The binder covers a surface of the ADP-ribose pyrophosphatase YjhB, a NUDIX-family protein from Fusobacteriota, that is built mostly of strands and loops. Lysines and arginines lie there among acidic and aromatic side chains.

Target sequence: MNKNPRVRVAGILVKEGKLLLIQHKKNGKEYWLLPGGGVDFGETMQKALKREFIEETNLNIRVNDLLFISEAIDPNGEKHIINFFFEVEYSSGILKLSKEKRLVDLKYIDINKIDNIVMYPNIKKELIDYFKNNDKNIKYIGNIWE

The starting design is a helical minibinder of 90 residues: HPLTPREQLEDLVRELNNEREDFALATSDDLAVAEAADLVAVHQELLAFAAENGFGLGDIEEIMREQGIDEEDMSDELAIADETLERAAQ

Structure prediction before any mutation:
Amino acid sequence: MNKNPRVRVAGILVKEGKLLLIQHKKNGKEYWLLPGGGVDFGETMQKALKREFIEETNLNIRVNDLLFISEAIDPNGEKHIINFFFEVEYSSGILKLSKEKRLVDLKYIDINKIDNIVMYPNIKKELIDYFKNNDKNIKYIGNIWE
Amino acid sequence: HPLTPREQLEDLVRELNNEREDFALATSDDLAVAEAADLVAVHQELLAFAAENGFGLGDIEEIMREQGIDEEDMSDELAIADETLERAAQ
Repeated sequence: MNKNPRVRVAGILVKEGKLLLIQHKKNGKEYWLLPGGGVDFGETMQKALKREFIEETNLNIRVNDLLFISEAIDPNGEKHIINFFFEVEYSSGILKLSKEKRLVDLKYIDINKIDNIVMYPNIKKELIDYFKNNDKNIKYIGNIWE
Repeated sequence: HPLTPREQLEDLVRELNNEREDFALATSDDLAVAEAADLVAVHQELLAFAAENGFGLGDIEEIMREQGIDEEDMSDELAIADETLERAAQ
């Protein structure tokens, strides 16, 4: 079995102090994520992020600076994900939740209230700090496996 | 307007791949177990639907190719999902 790290991209889209998040429901559990997904072979990270935003939110976005990098390494040795988090800007489209069963909500959530939600990967502290300080330096967060 | 059985099969294959991608990108033990359960359930639903409507594995494989889904990636992820559920049951 080929066990290579997988690359995921995610977009940080803010409108009037609110962060765009998508809610998944899996086996009765609900949690929030930044819109995004896996990078396909032969696809750039920016292209993957634009594609995933259209698929999940119906928005066209412009990909700006890379802000965070994290990893998720399964102690069982079955998963290794490298997450790249980009600042993105709205370009066009009307926000619309995909009809997929696993997607249950799509919301702009006040950045001051994200501590109260379950988010994966959990970069809530880094997001709050970024919005307070506006530090454009790329931050390597490290391994987040909860 | 109502979907044909073939169109319903295509939707199930798309759903299966969406669950595969979510499982592949799970970043916690609890999330991995929850997503593995959903992935396996959708896979069983797909196989049952195909059998009930006269589709075979070749039809499923053809739809995967049409949707750009790598069959080896799918098979590998389903095996990992089974292992994940087996560990959770111990």

Every structure described here, and every gain, loss or tie, is computed rather than measured. Each step edits the running best, which at first is the starting design.

## Step 1: E83R

How does E83R affect the binder compared with the running best? It probably improves it. In helix 4, the binder's E83 sits near the target's E78, two negative charges side by side. Arginine forms a salt bridge there instead, so the gain likely comes from turning repulsion into attraction. E83R is carried forward.

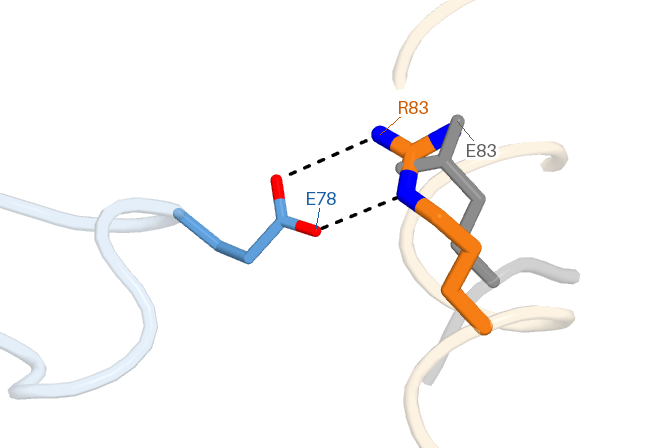
E83R beside target E78, with the old side chain gray, the new one orange and target residues blue. The close-ups each come from a single predicted structure, whose polar contacts are dashed; a bond that most other predictions lack is treated as absent in the text.

## Step 2: L25S/I80F

Does L25S/I80F bind more tightly than the running best? No, predicted binding is weaker. The binder's L25, in helix 1, rests against target R6, R8, G37 and I81, whereas serine reaches only R8, with a hydrogen bond. In helix 4, F80 keeps isoleucine's contact with target E78 and adds K79. Lost leucine packing is the likelier cause, though the pair does not separate the edits. Both are dropped.

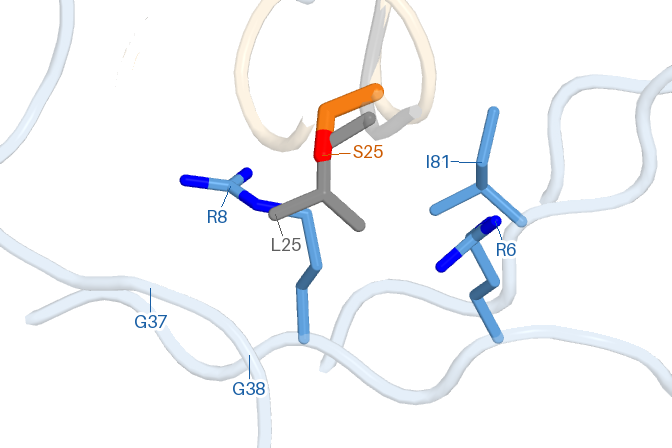
L25S among target R6, R8, G37, G38 and I81.

## Step 3: E52A

How does E52A compare with the running best in affinity? The predictions match closely. The binder's position 52, in helix 2, has no lasting contact with the target as glutamate or alanine, which probably explains the tie. The edit is not kept.

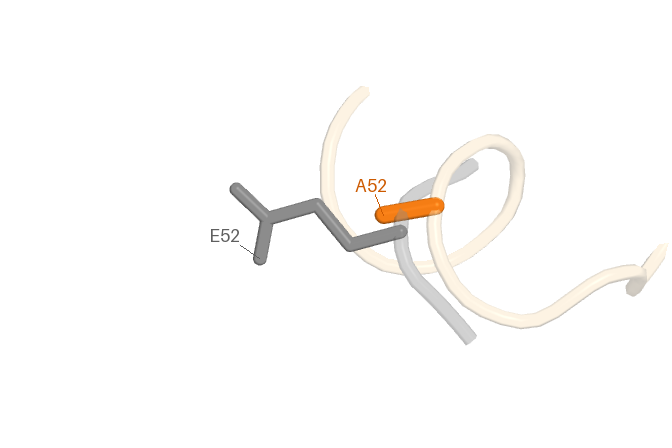
E52A, with no target residue near enough to draw.

## Step 4: E35T

Is E35T a stronger binder than the running best? Yes, it is predicted to be stronger. In helix 2, threonine keeps glutamate's contact with target K26 but gives up a hydrogen bond to target Y31. Elsewhere, binder T27 gains a backbone-to-backbone hydrogen bond with target E146, while binder A26 and E77 lose contact with target K79. The shorter side chain may let the binder settle differently, but these contacts give no clear explanation. E35T is carried forward.

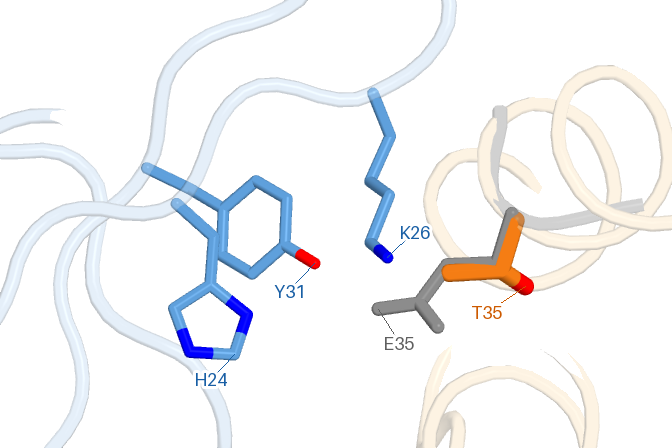
E35T near target H24, K26 and Y31.

## Step 5: E15Q

Should E15Q go into the design? It is optional, as predicted binding seems unaffected. The binder's E15, in helix 1, only grazes target K101, and glutamine holds no steady contact, so there is probably little to lose. New contacts from binder N18 to target E100 and binder D76 to target M1 bring no net gain. E15 stays.

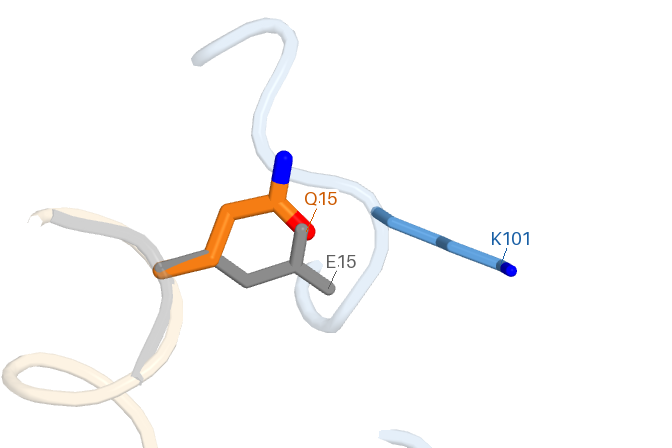
E15Q near target K101.

## Step 6: D38S/E77Q

Is there any binding benefit from D38S/E77Q? Yes, a predicted benefit. In helix 2, S38 still lies against target K26 but lacks aspartate's hydrogen bond to the backbone of target N27. In helix 4, a salt bridge with target R6 gives way to Q77's glancing contact with R6 and K79.

Elsewhere, binder N18 gains a hydrogen bond to target E100, and binder E21 gains one to the backbone of target G38, although it also nears the like-charged target E52. Binder L25 loses touch with target G37. The new hydrogen bonds may outweigh the losses, but neither edit can be credited alone. Both are carried forward.

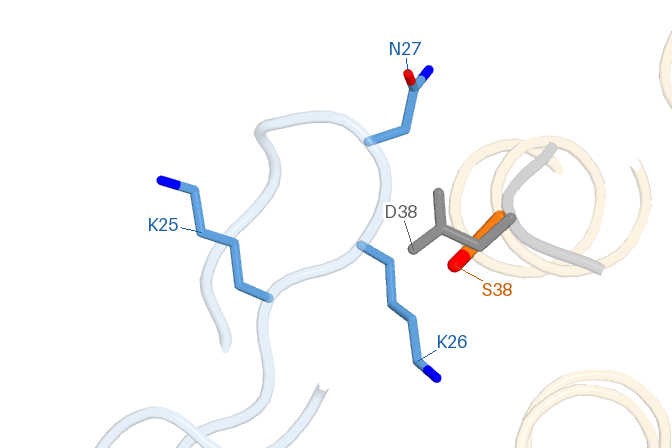
D38S beside target K25, K26 and N27.

## Step 7: A24W

How does A24W fare against the running best? It probably underperforms. The binder's A24, in helix 1, sits against target R6. Tryptophan also reaches target G38, while neighboring binder L25 trades target R6 for G37. The large ring may be displacing a close fit, and alanine stays.

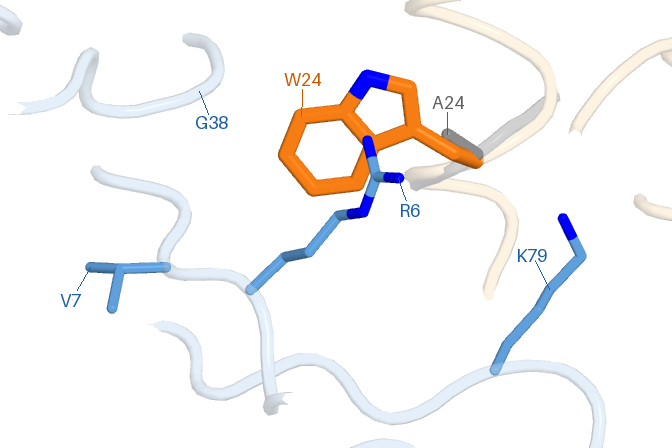
A24W among target R6, V7, G38 and K79.

## Step 8: D73Y

Does D73Y hold the target more tightly than the running best does? No, modelled binding is weaker. The binder's D73, in helix 4, forms a salt bridge with target R6, which tyrosine merely brushes. Binder E21 picks up a bridge to R6, and binder A24 loses contact with it. The substitute bridge apparently does not repay the losses, so D73 stays.

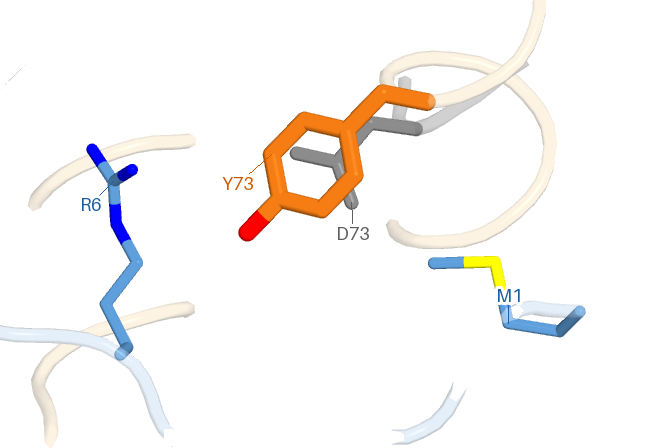
D73Y near target M1 and R6.

## Step 9: N18Y

Where does N18Y stand in affinity relative to the running best? It is computed to be about level. In helix 1, the binder's N18 hydrogen-bonds to target E100 and touches target R102. Tyrosine loses the bond but lies against both residues, plausibly an even exchange. The edit is not kept.

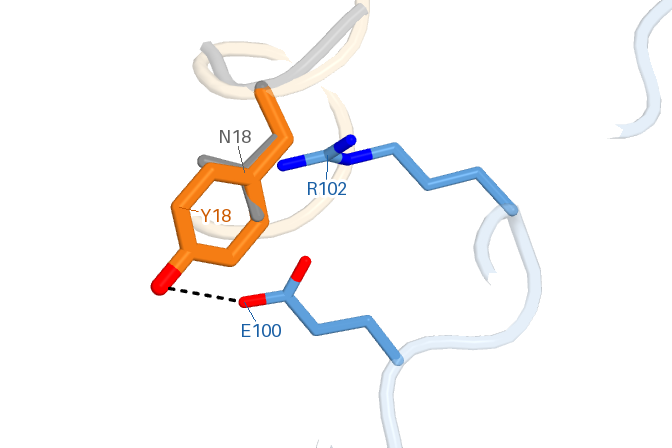
N18Y beside target E100 and R102.

## Step 10: D29S

Is D29S a stronger binder than the running best? No, it is predicted to be equivalent. In helix 2, serine preserves aspartate's hydrogen bond to target W145 and removes a negative charge near target D74. That repulsion therefore seems to cost little. The running best is unchanged.

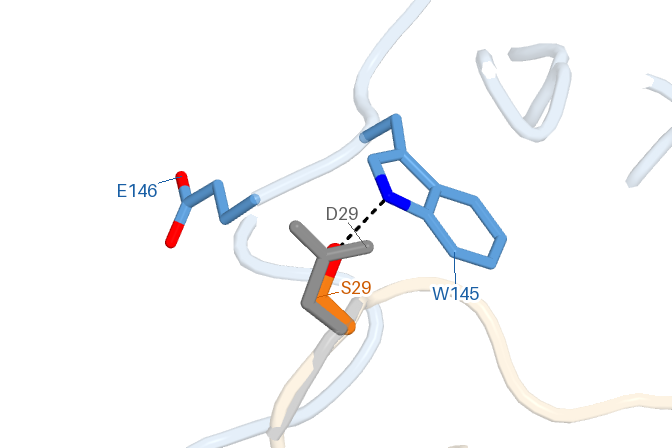
D29S beside target W145 and E146.

## Step 11: R87S

Should R87S be adopted? It is optional, since computed binding seems unaffected. The binder's R87, in helix 4, touches target N76 and forms a salt bridge with target E78, and serine does neither. Binder R83 already pairs with E78, which may make a second bridge dispensable. R87 stays.

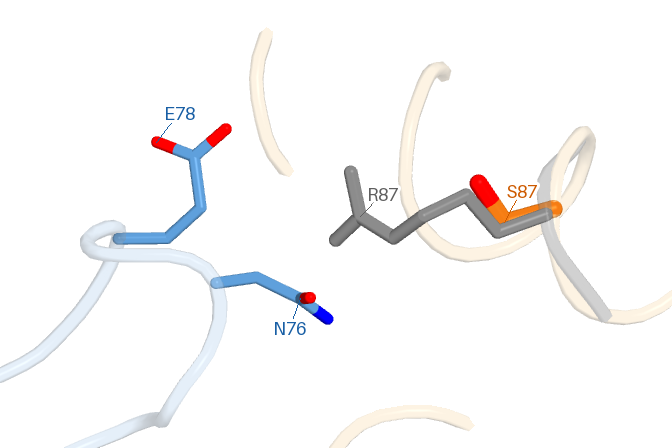
R87S near target N76 and E78.

## Step 12: N18M

Does N18M bring any binding benefit? Neither benefit nor harm is predicted. Like tyrosine, methionine at this helix 1 position rests against target E100 and R102 without asparagine's hydrogen bond. Packing again appears able to stand in for that bond. N18 stays.

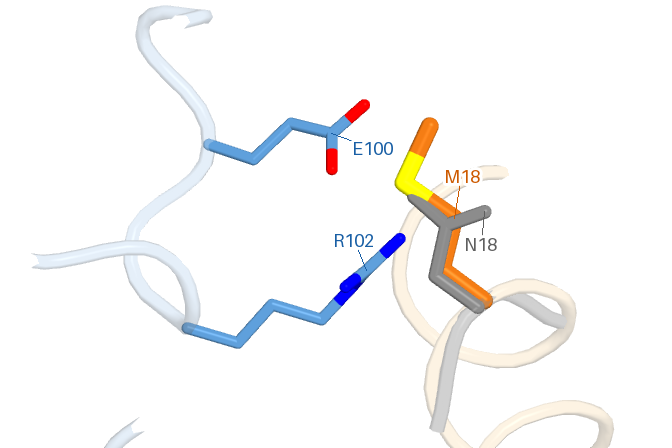
N18M beside target E100 and R102.

## Step 13: A24Y

How does A24Y perform compared with the running best? It probably does worse. Tyrosine keeps alanine's contact with target R6, but binder L25 again exchanges R6 for target G37. Two aromatic edits with the same effect suggest that this part of helix 1 has little room. The edit is dropped.

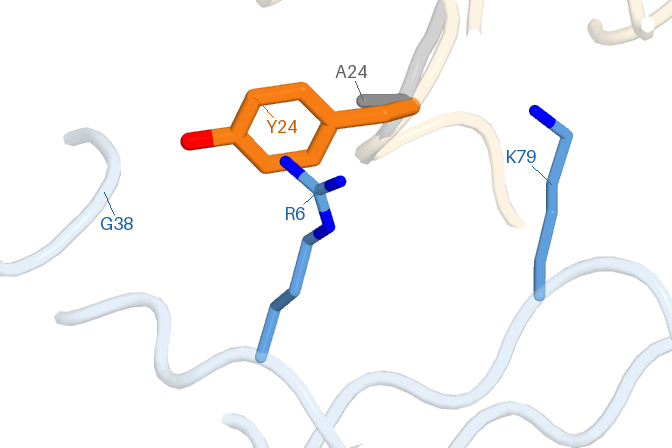
A24Y among target R6, G38 and K79.

## Step 14: D30E

Does D30E bind more tightly than the running best? No, expected binding is essentially unchanged. The binder's D30, in helix 2, hardly reaches target K29 and Y120, while the longer glutamate lies along K29 and forms a salt bridge. The cost of ordering two flexible side chains may cancel the attraction. D30 stays.

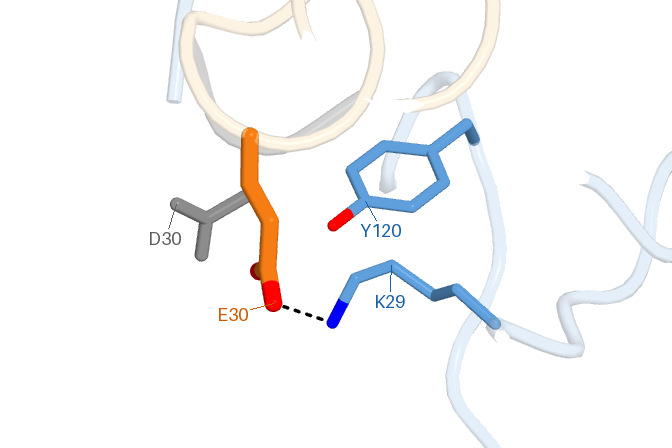
D30E near target K29 and Y120.

## Step 15: D22W/S28I

How does the affinity of D22W/S28I compare with that of the running best? It is predicted to fall far short. The binder's D22, in helix 1, forms salt bridges with both target K26 and R102. Tryptophan loses both, lying instead against target H24, R102 and L103. In the binder's loop, I28 keeps serine's contacts with target Y120 and E146 and adds Y31.

Among other shifts, binder E19 gains a bridge to target R102, and binder E21 loses its hydrogen bond to target G38. Removing the doubly paired aspartate is the likeliest cause, though S28I may contribute. Neither edit is kept.

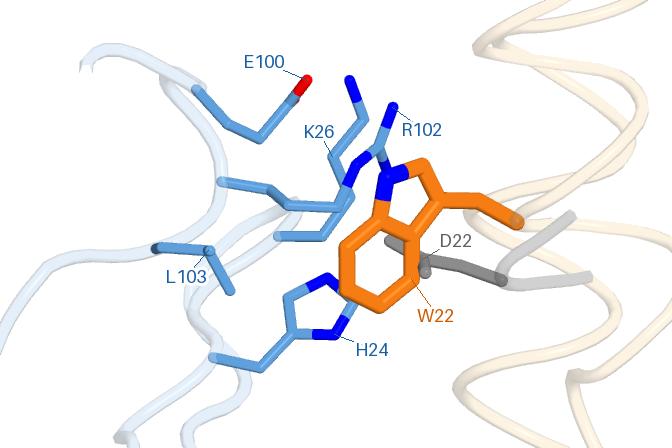
D22W among target H24, K26, E100, R102 and L103.

## Step 16: L31H/S38K

Is L31H/S38K a stronger binder than the running best? No, the two are modelled as equivalent. In helix 2, histidine keeps leucine's contacts with target Y31 and Y120, and lysine keeps serine's with target K26. Contacts elsewhere are both gained and lost. Each edit may be tolerated, or their effects may cancel. Neither is kept.

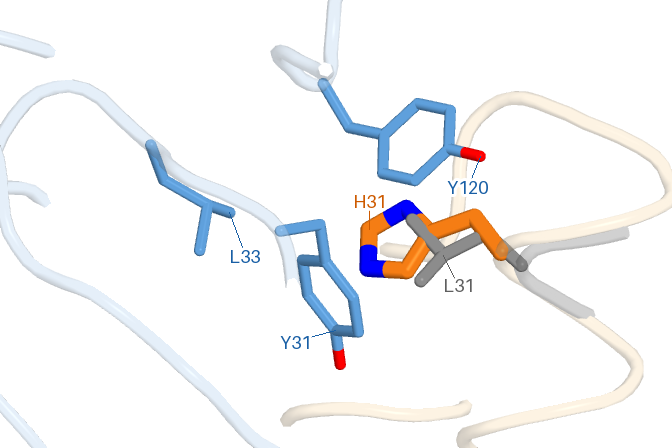
L31H beside target Y31, L33 and Y120.

## The resulting design

The overall best carries E35T/D38S/E77Q/E83R and is predicted to be far better than the start: HPLTPREQLEDLVRELNNEREDFALATSDDLAVATAASLVAVHQELLAFAAENGFGLGDIEEIMREQGIDEEDMSDQLAIADRTLERAAQ

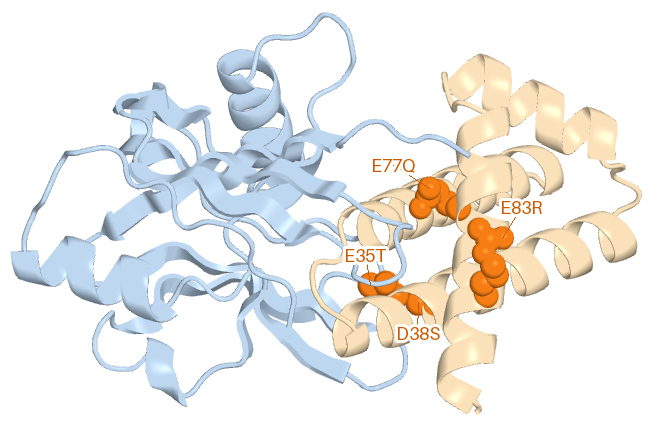
The final complex, with the target pale blue, the binder pale orange and the side chains that differ from the start as orange spheres.

The predictions favor a binder that meets the target's basic residues with well-placed acids: D22 against target K26 and R102, and D73 against target R6. In helix 1 they also favor a small alanine at position 24 and a leucine at 25 that reaches target R6, R8 and I81. The evidence for D22 and L25 comes from paired edits and is less certain.

Acids are not favored everywhere. Binder position 83 does better with arginine facing target E78, position 35 with threonine, and positions 38 and 77, taken together, with serine and glutamine. Binder positions 15, 18, 29, 30, 52 and 87 tolerate the edits tried, so adding or removing a salt bridge does not by itself settle an outcome. The predictions argue against aromatic bulk at binder position 24, aromatics in place of the acids at 22 and 73, a small polar residue at 25, and a negative charge at 83.